Q: What is the target?

A: It is a bacterial protein from Pseudomonadota containing an antitoxin SocA-like Panacea domain, and the sequence may cover just one domain.

Q: And where is the site?

A: It centres on an exposed strand and the loop that follows, with helices alongside. All structures and binding effects here are computed estimates that only experiments could confirm.

Q: The target sequence is: MTLPLKSVANSFLQADFRDGFASISPMKIQKLVYLAHGWNLAINDEPLISEKFEAWPYGPVEEELYHIFKQYGNGPIRDYAKSWAGNEEKAFVVSDANSGFYDIFNRVMQKYGHFTALQLSALTHQPGTPWSETRANGWPEIPDDMIRDHFRELAAHGG

The starting 84-residue minibinder is: MSLLEAFERDPDFLERVQELARRVARRAARSGRADLRITISPGSLTISANDNQSVVLTADELRRMIASGGSVEEIDRLVAALER

This is the structural model for those sequences.
């Protein structure tokens, strides 16, 4: 079962804010969520989120997430994405009881959390990636099965 | 600002947040919701009912709740948000 897009994104922001930083930019959160989605497809054979990534000029982008955080430009995100809960807006994160999510999350943060947004962009829009194939074929969305297969190939070669 | 930084700047704020957390826990227990887990971390206060989502309260949201009196109605709405 997929997780809410905003909760996944907010879990990355929670970790950033917990350390006393506000260091994750809109470009960086796009790449972190993409990487988590790809590793979840590879390891658990399930999409992490139900939304699809598109192949924008600087790498994979999820459109709703772009609009949520675009006000921050190249600077750090300083507030959580909000969702309606009844008649109020609240911030949600993925529950710490979701061990499956946090196994993926922790691996992503350990492997990629120290990279800059530009470094993550470079990793995700190289030749031979799902991004490059989607661009070459003019597809409106990056197919999840291509993402899964790509990340499985990365896993077979150590990463 | 992180919750830890807010606590360091205002020790009375820490005490008020801890009291709010105890009130939420007592209210939840009386309402049959002893399953709720309340966590105070350097970045936020979280309240969890299940393995899907948790509500996150930042320092600013906690200040607003405390300033508005932290009513039973506010606590009940917060608990109700966790039914999904």
């Amino acid at each position: 079962m997929t997780l809410p897009l905003k909760s996944v994104a907010n879990s990355f922001l929670q970790a950033d804010f917990r350390d006393g930083f506000a260091s994750i930019s809109p470009m960086k959160i796009q790449k972190l969520v993409y990487l988590a989605h790809g590793w979840n497809l590879a390891i658990n054979d399930e999409p992490l989120i139900s939304e699809k990534f598109e192949a924008w000029p600087y790498g994979p982008v999820e459109e709703e997430l772009y609009h949520i955080f675009k006000q921050y430009g190249n600077g750090p995100i300083r507030d959580y994405a909000k969702s309606w809960a009844g008649n109020e807006e609240k911030a949600f994160v993925v529950s710490d009881a979701n061990s499956g999510f946090y196994d993926i999350f922790n691996r992503v943060m350990q492997k990629y959390g120290h990279f800059t947004a530009l470094q993550l962009s470079a990793l995700t829009h190289q030749p031979g990636t799902p991004w490059s194939e989607t661009r070459a074929n003019g597809w409106p969305e990056i197919p999840d099965d291509m993402i899964r297969d790509h990340f499985r190939e990365l896993a077979a070669h150590g990463g | 600002m992180s919750l830890l930084e807010a606590f360091e700047r205002d020790p009375d704020f820490l005490e008020r947040v801890q009291e709010l957390a105890r009130r939420v826990a007592r209210r939840a227990a009386r309402s049959g919701r002893a399953d709720l887990r309340i966590t105070i971390s350097p970045g936020s206060l979280t309240i969890s009912a299940n393995d899907n989502q948790s509500v996150v309260l930042t320092a600013d949201e906690l200040r607003r709740m405390i300033a508005s009196g932290g009513s039973v109605e506010e606590i009940d709405r917060l608990v109700a948000a966790l039914e999904r």

How do they meet?

A: The binder's third strand pairs with the target's, with backbone hydrogen bonds from binder S54 and V56 to target V93 and A91. Binder N50, D51 and N52 follow the target loop from S95 to N98. Binder R37 and R77 form salt bridges with target D96 and E88. Each mutant is built on and compared with the incumbent, the best design so far.

Q: What does N52H/L78I/A81K do?

A: Computed binding stays about level, so the swaps are dropped. Binder H52 keeps the backbone bond to target S95 and adds packing on L3 and P4, while I78 makes no stable contact. Binder K81 pairs with target E88 but sits near the like-charged K90, which may offset the gain.

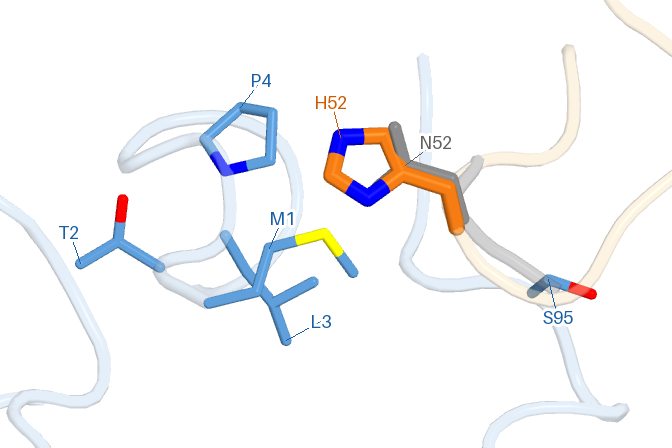
N52H is shown near target L3, P4 and S95, with the old side chain gray, the new one orange and target residues blue. These views use one predicted model apiece and draw its polar contacts as dashes; the text counts only contacts that most of the models share.

Q: What about G43M?

A: It ranks higher and becomes the incumbent. The binder's loop glycine only grazes target F17 and R18, whereas methionine rests against target G20. That added nonpolar surface plausibly outweighs the loss of binder contacts from S44 to target Q14 and from T58 to target Y80.

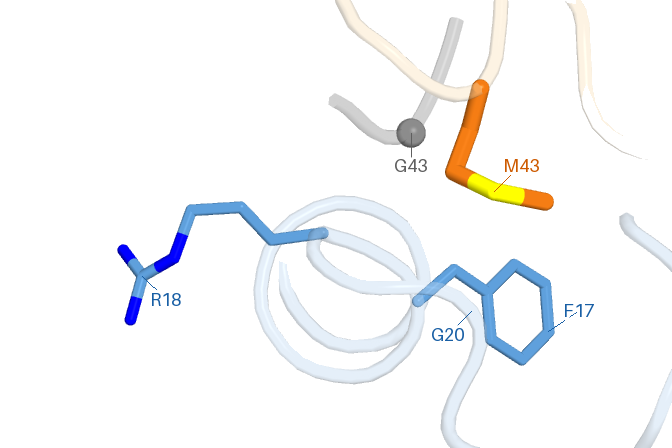
G43M is shown with target F17, R18 and G20.

Q: And R37Q/D51E/Q53V?

A: Predicted affinity is far lower. Binder Q37 loses arginine's hydrogen bond to target S95 and salt bridge to D96. Binder V53 still lies against target P4 and F92 but cannot hydrogen-bond to S7, while E51 preserves its contacts. The polar losses are likely causes, though their shares are unclear.

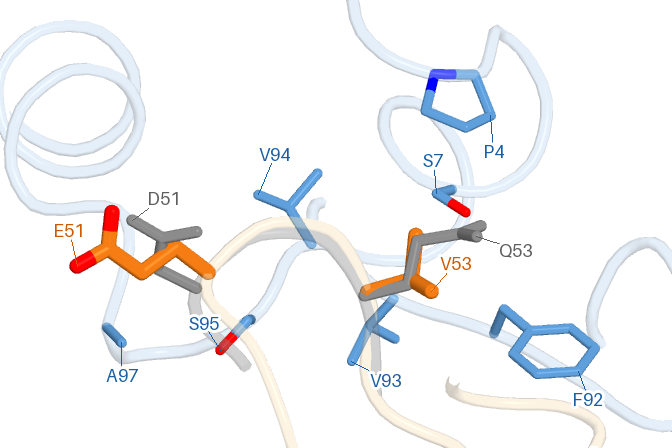
Q53V and D51E appear with target P4, S7, F92 and A97.

Q: How does R37V fare alone?

A: Computed binding goes down. A short, nonpolar valine on the binder's first strand makes neither of arginine's bonds to target S95 and D96, suggesting that this acidic spot favors a long, positive partner.

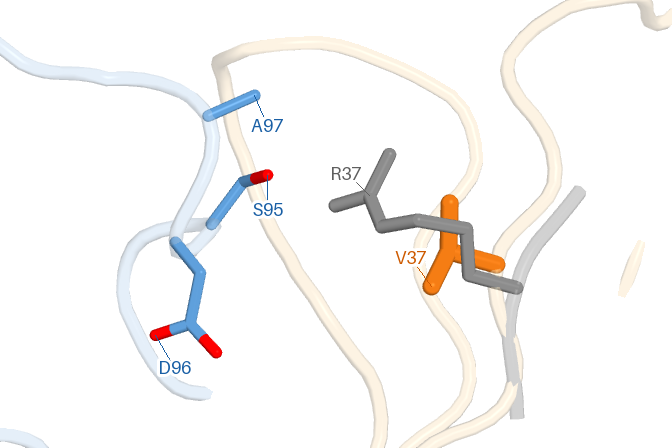
R37V is shown beside target S95, D96 and A97.

Q: What happens with R37L/L57V/R64A?

A: This mutant ranks lower. Leucine also forfeits the bonds to target S95 and D96. Binder V57 no longer leans on target K90, and A64 gives up a salt bridge with target E88, although a repulsion from K90 goes too.

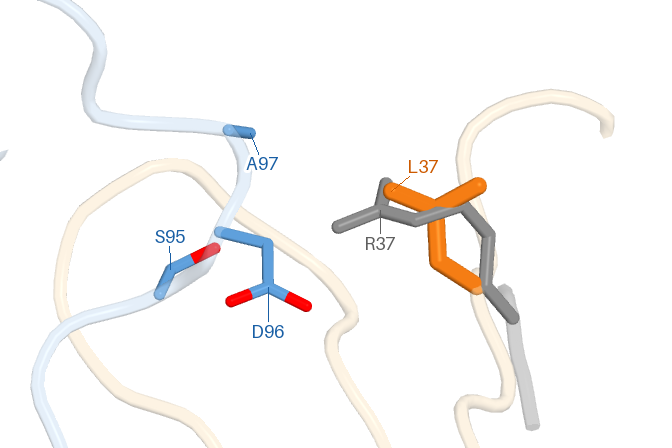
R37L appears with target S95, D96 and A97.

Q: What about S54N?

A: It is predicted to weaken binding sharply, and no reliable complex emerges. Binder S54 bonds to target V93 through its backbone, which asparagine could do in principle. Perhaps the larger side chain fits poorly or suits a strand less well.

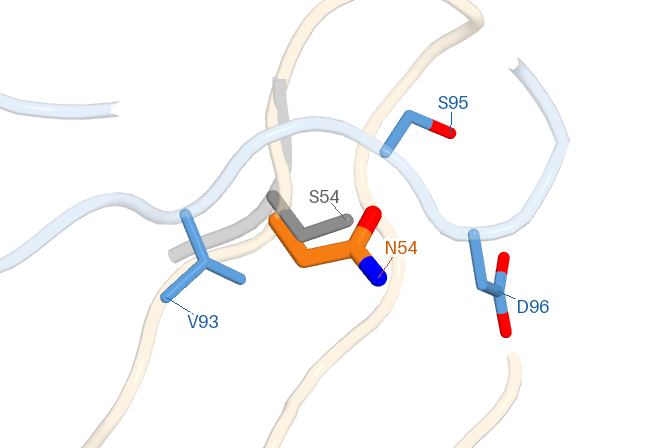
S54N is shown near target V93, S95 and D96.

Q: And Q53E/V56L?

A: Predicted affinity is higher, and both swaps join the incumbent. Binder E53 retains glutamine's packing on target P4, S7 and F92 and its hydrogen bond to S7. Binder L56 keeps the backbone bond to target A91 and contact with Y80, now touching Q14 and A91 in place of V93. Its longer reach may help, but neither swap is tested alone.

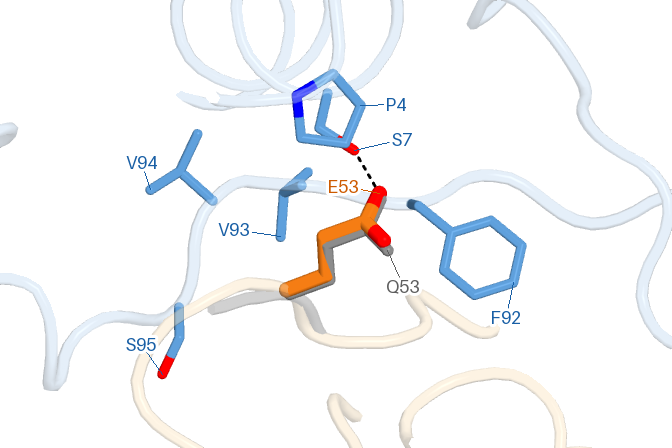
Q53E appears with target P4, S7 and F92.

Q: What does V55I/L56T/E61R do?

A: Computed binding falls steeply, leaving no trustworthy pose. In the incumbent, binder V55 lies against target K90 and F92, L56 against Q14, Y80 and A91, and E61 pairs with K90. A smaller, polar threonine and a reversed charge could each upset this arrangement.

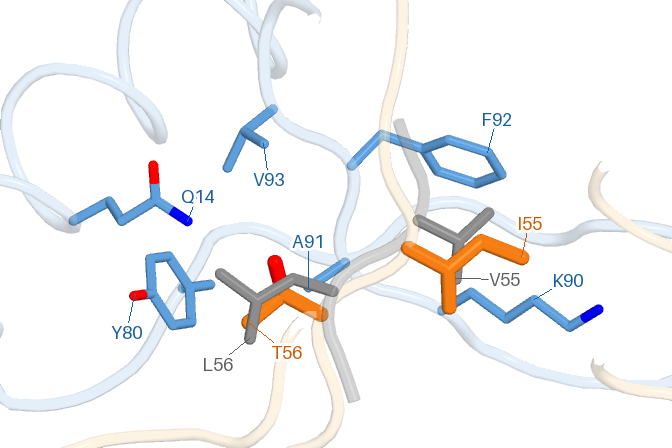
L56T and V55I are shown with target Y80, K90, A91 and F92.

Q: How about L56F/L82F?

A: It ranks far lower, and the model cannot place the binder with confidence. Binder L56 sits against target Q14, Y80 and A91, and binder L82 against target F92. Rigid aromatic rings may crowd either spot.

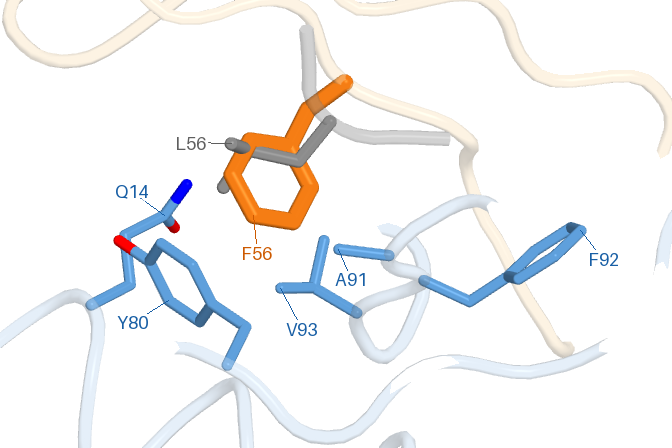
L56F appears among target Q14, Y80, A91 and V93.

Q: And M43E/N50E/S54V?

A: Predicted affinity is much lower, with no dependable docking. The swaps alter binder residues that pack on target R18 and hydrogen-bond to S95 and V93. Position 54 again departs from serine, but the added negative charges could also be responsible.

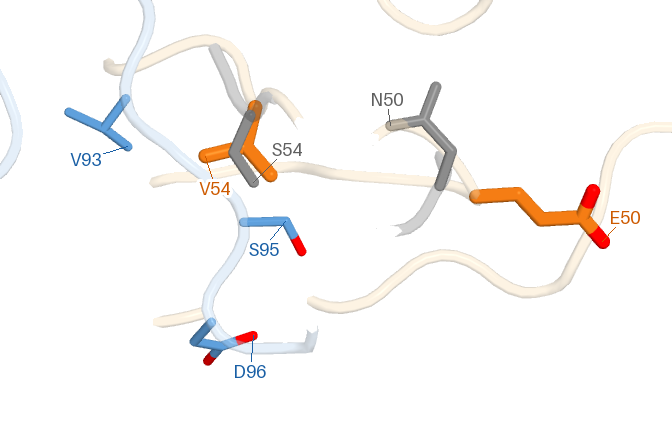
S54V and N50E are shown near target V93, S95 and D96.

Q: What comes of R37Q/V55W/L56A?

A: The trio is predicted to weaken binding greatly, and the binder's placement is uncertain. It removes the charge facing target D96, puts a bulky ring where valine meets target K90 and F92, and shortens the side chain against target Y80. Any of these might contribute.

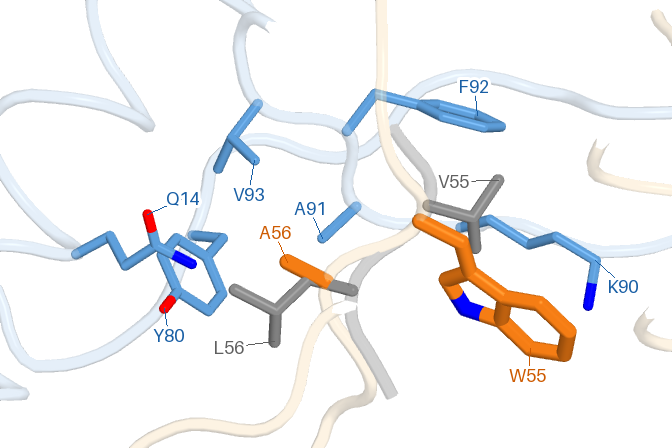
L56A and V55W appear with target Y80, K90, A91 and F92.

Q: What about F7M/E19D/L36I?

A: Computed binding goes up, making this the incumbent. None of these binder positions holds a lasting target contact, before or after. Elsewhere, binder T39 and S44 gain hydrogen bonds to target D96 and Q14, and P42 meets target R18, while binder L57 and E61 leave target K90. A subtle repositioning is possible, but direct contacts do not explain the gain.

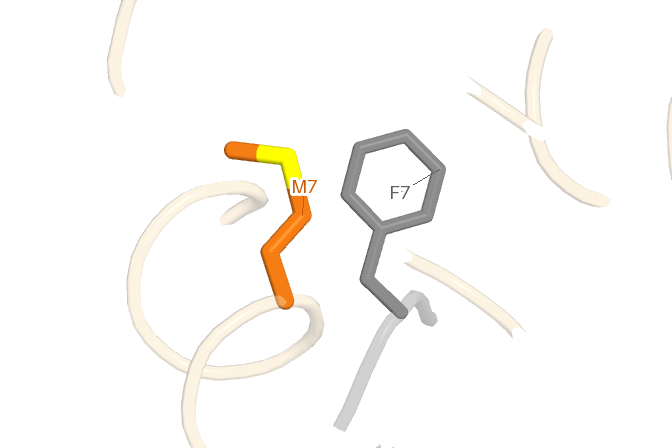
F7M is shown with no target residue close enough to draw.

Q: And D51S/L57H/E61Q?

A: This one ranks much lower and yields no credible pose. Binder D51 has a backbone hydrogen bond with target N98, E61 now pairs with target K82, and L57 has no regular contact. Neutralizing the glutamate may matter, though the cause is unresolved.

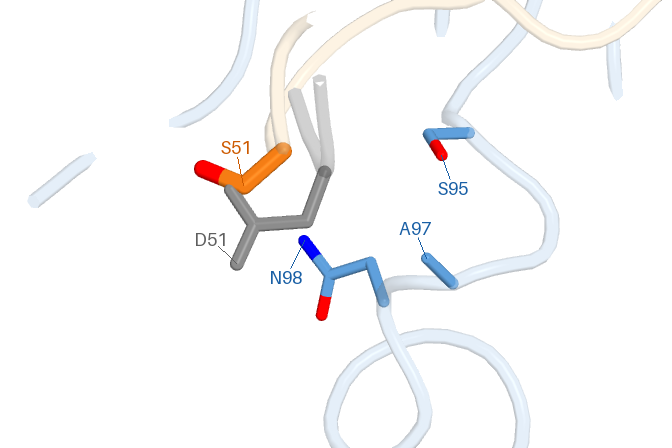
D51S appears beside target S95, A97 and N98.

Q: How does V55L/V79I fare?

A: Predicted affinity is lower. Binder L55 touches target K90 and F92 just as valine does, and position 79 stays out of contact. Binder T39 and P42 lose their hold on target D96 and R18, hinting at an indirect shift.

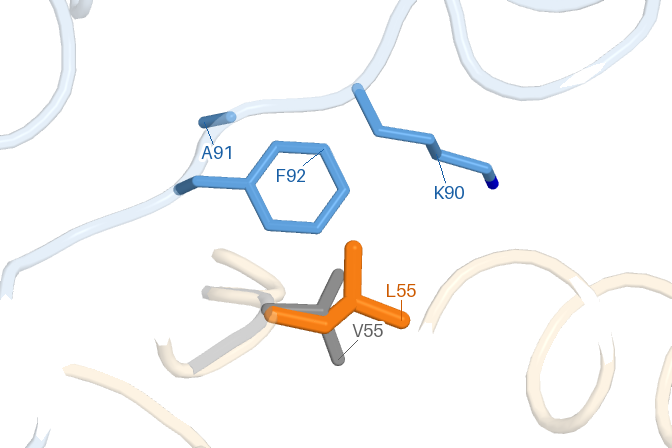
V55L is shown with target K90, A91 and F92.

Q: What does L56M/E61R/R77K do?

A: Computed binding goes down a long way. Binder M56 keeps most of leucine's contacts but misses target Q14. Binder R61 trades the salt bridge with target K82 for one with E88, close to the positive K90, while K77 loses arginine's bridge to E88. The reshuffled charges and reduced packing may both cost something.

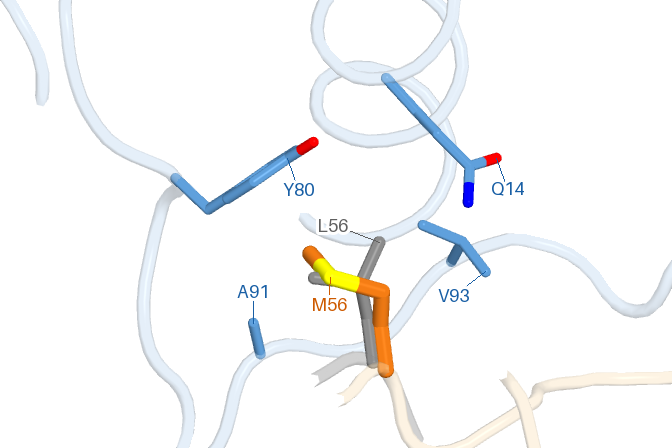
L56M appears with target Q14, Y80, A91 and V93.

Q: And V55L by itself?

A: It ranks about the same and is not kept. Either side chain covers target K90 and F92, so leucine seems tolerated. This suggests that the drop with V55L/V79I involves V79I or the combination.

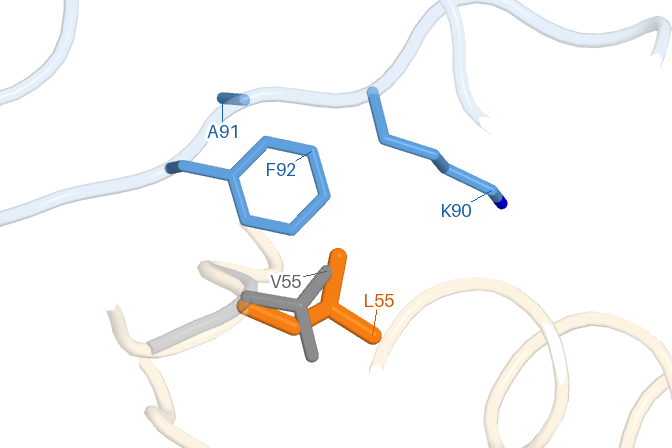
V55L is shown beside target K90, A91 and F92.

Q: What about T39S/D51E/R84A?

A: These swaps are predicted to weaken binding. Binder S39 lacks threonine's hydrogen bond to target D96, and A84 loses both the bond to the target W84 backbone and packing on F92. Binder E51 keeps its backbone bond to target N98, so the shortened side chains look the likelier causes.

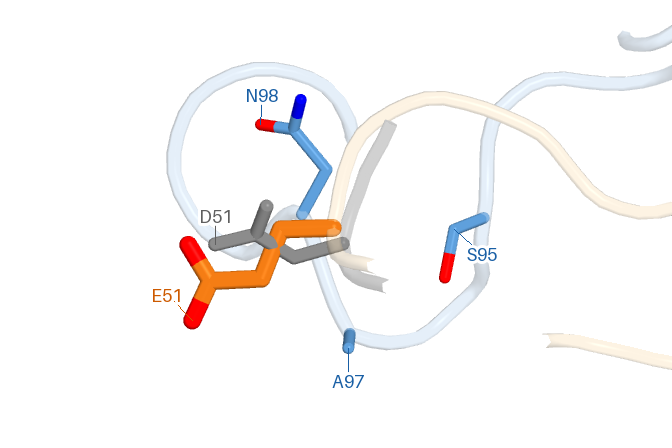
D51E appears near target S95, A97 and N98.

Q: And N50F/V55L?

A: The pair ranks lower. Binder F50 loses the backbone hydrogen bond with target S95, and neighboring D51 loses its bond with target N98, while L55 packs like valine. Since V55L alone changes little, the ring probably disturbs this polar loop.

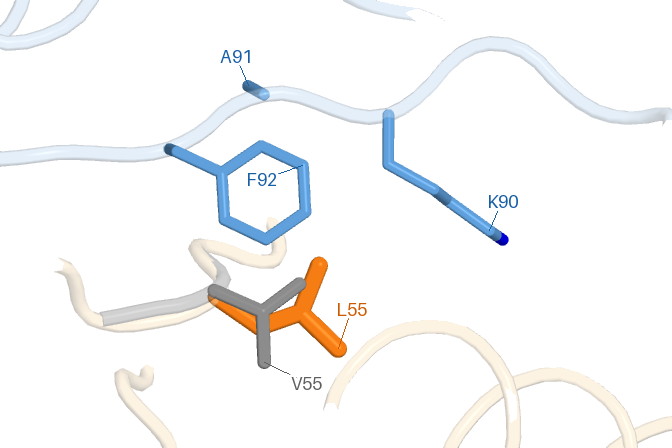
V55L is shown against target K90, A91 and F92.

Q: Which design comes out best overall?

A: The one carrying F7M/E19D/L36I/G43M/Q53E/V56L. Its predicted affinity is far higher than the starting design's, and its interface is modelled with confidence.

Its sequence is: MSLLEAMERDPDFLERVQDLARRVARRAARSGRADIRITISPMSLTISANDNESVLLTADELRRMIASGGSVEEIDRLVAALER

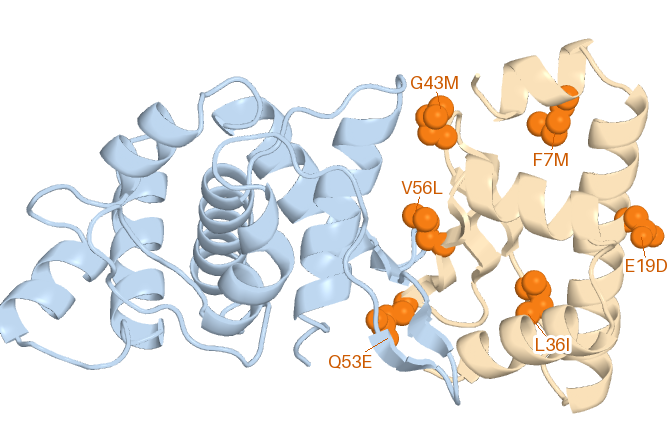
The whole final complex shows the target in pale blue and the binder in pale orange, with side chains that differ from the start as orange spheres.

Q: What does this target want from a binder?

A: The predictions favor a strand paired with target A91 and V93. Along that binder strand, they prefer a hydrogen-bonding glutamate or glutamine at 53 facing target S7, serine at 54, valine or leucine at 55 over target F92, and leucine at 56 against target Y80.

Around it, they favor binder R37 and T39 at target D96, methionine at 43 near target F17, R18 and G20, and a polar loop at 50 to 52. Binder E61, R77 and R84 complement target K82, E88 and the W84 backbone, though support for them comes from combined swaps.

The clearest changes to avoid are losing the binder's arginine at 37 and putting asparagine at 54. Mutants with aromatic rings at binder 50, 55 or 56, small residues at 56, or a positive charge at 61 also rank lower, although other swaps accompany each.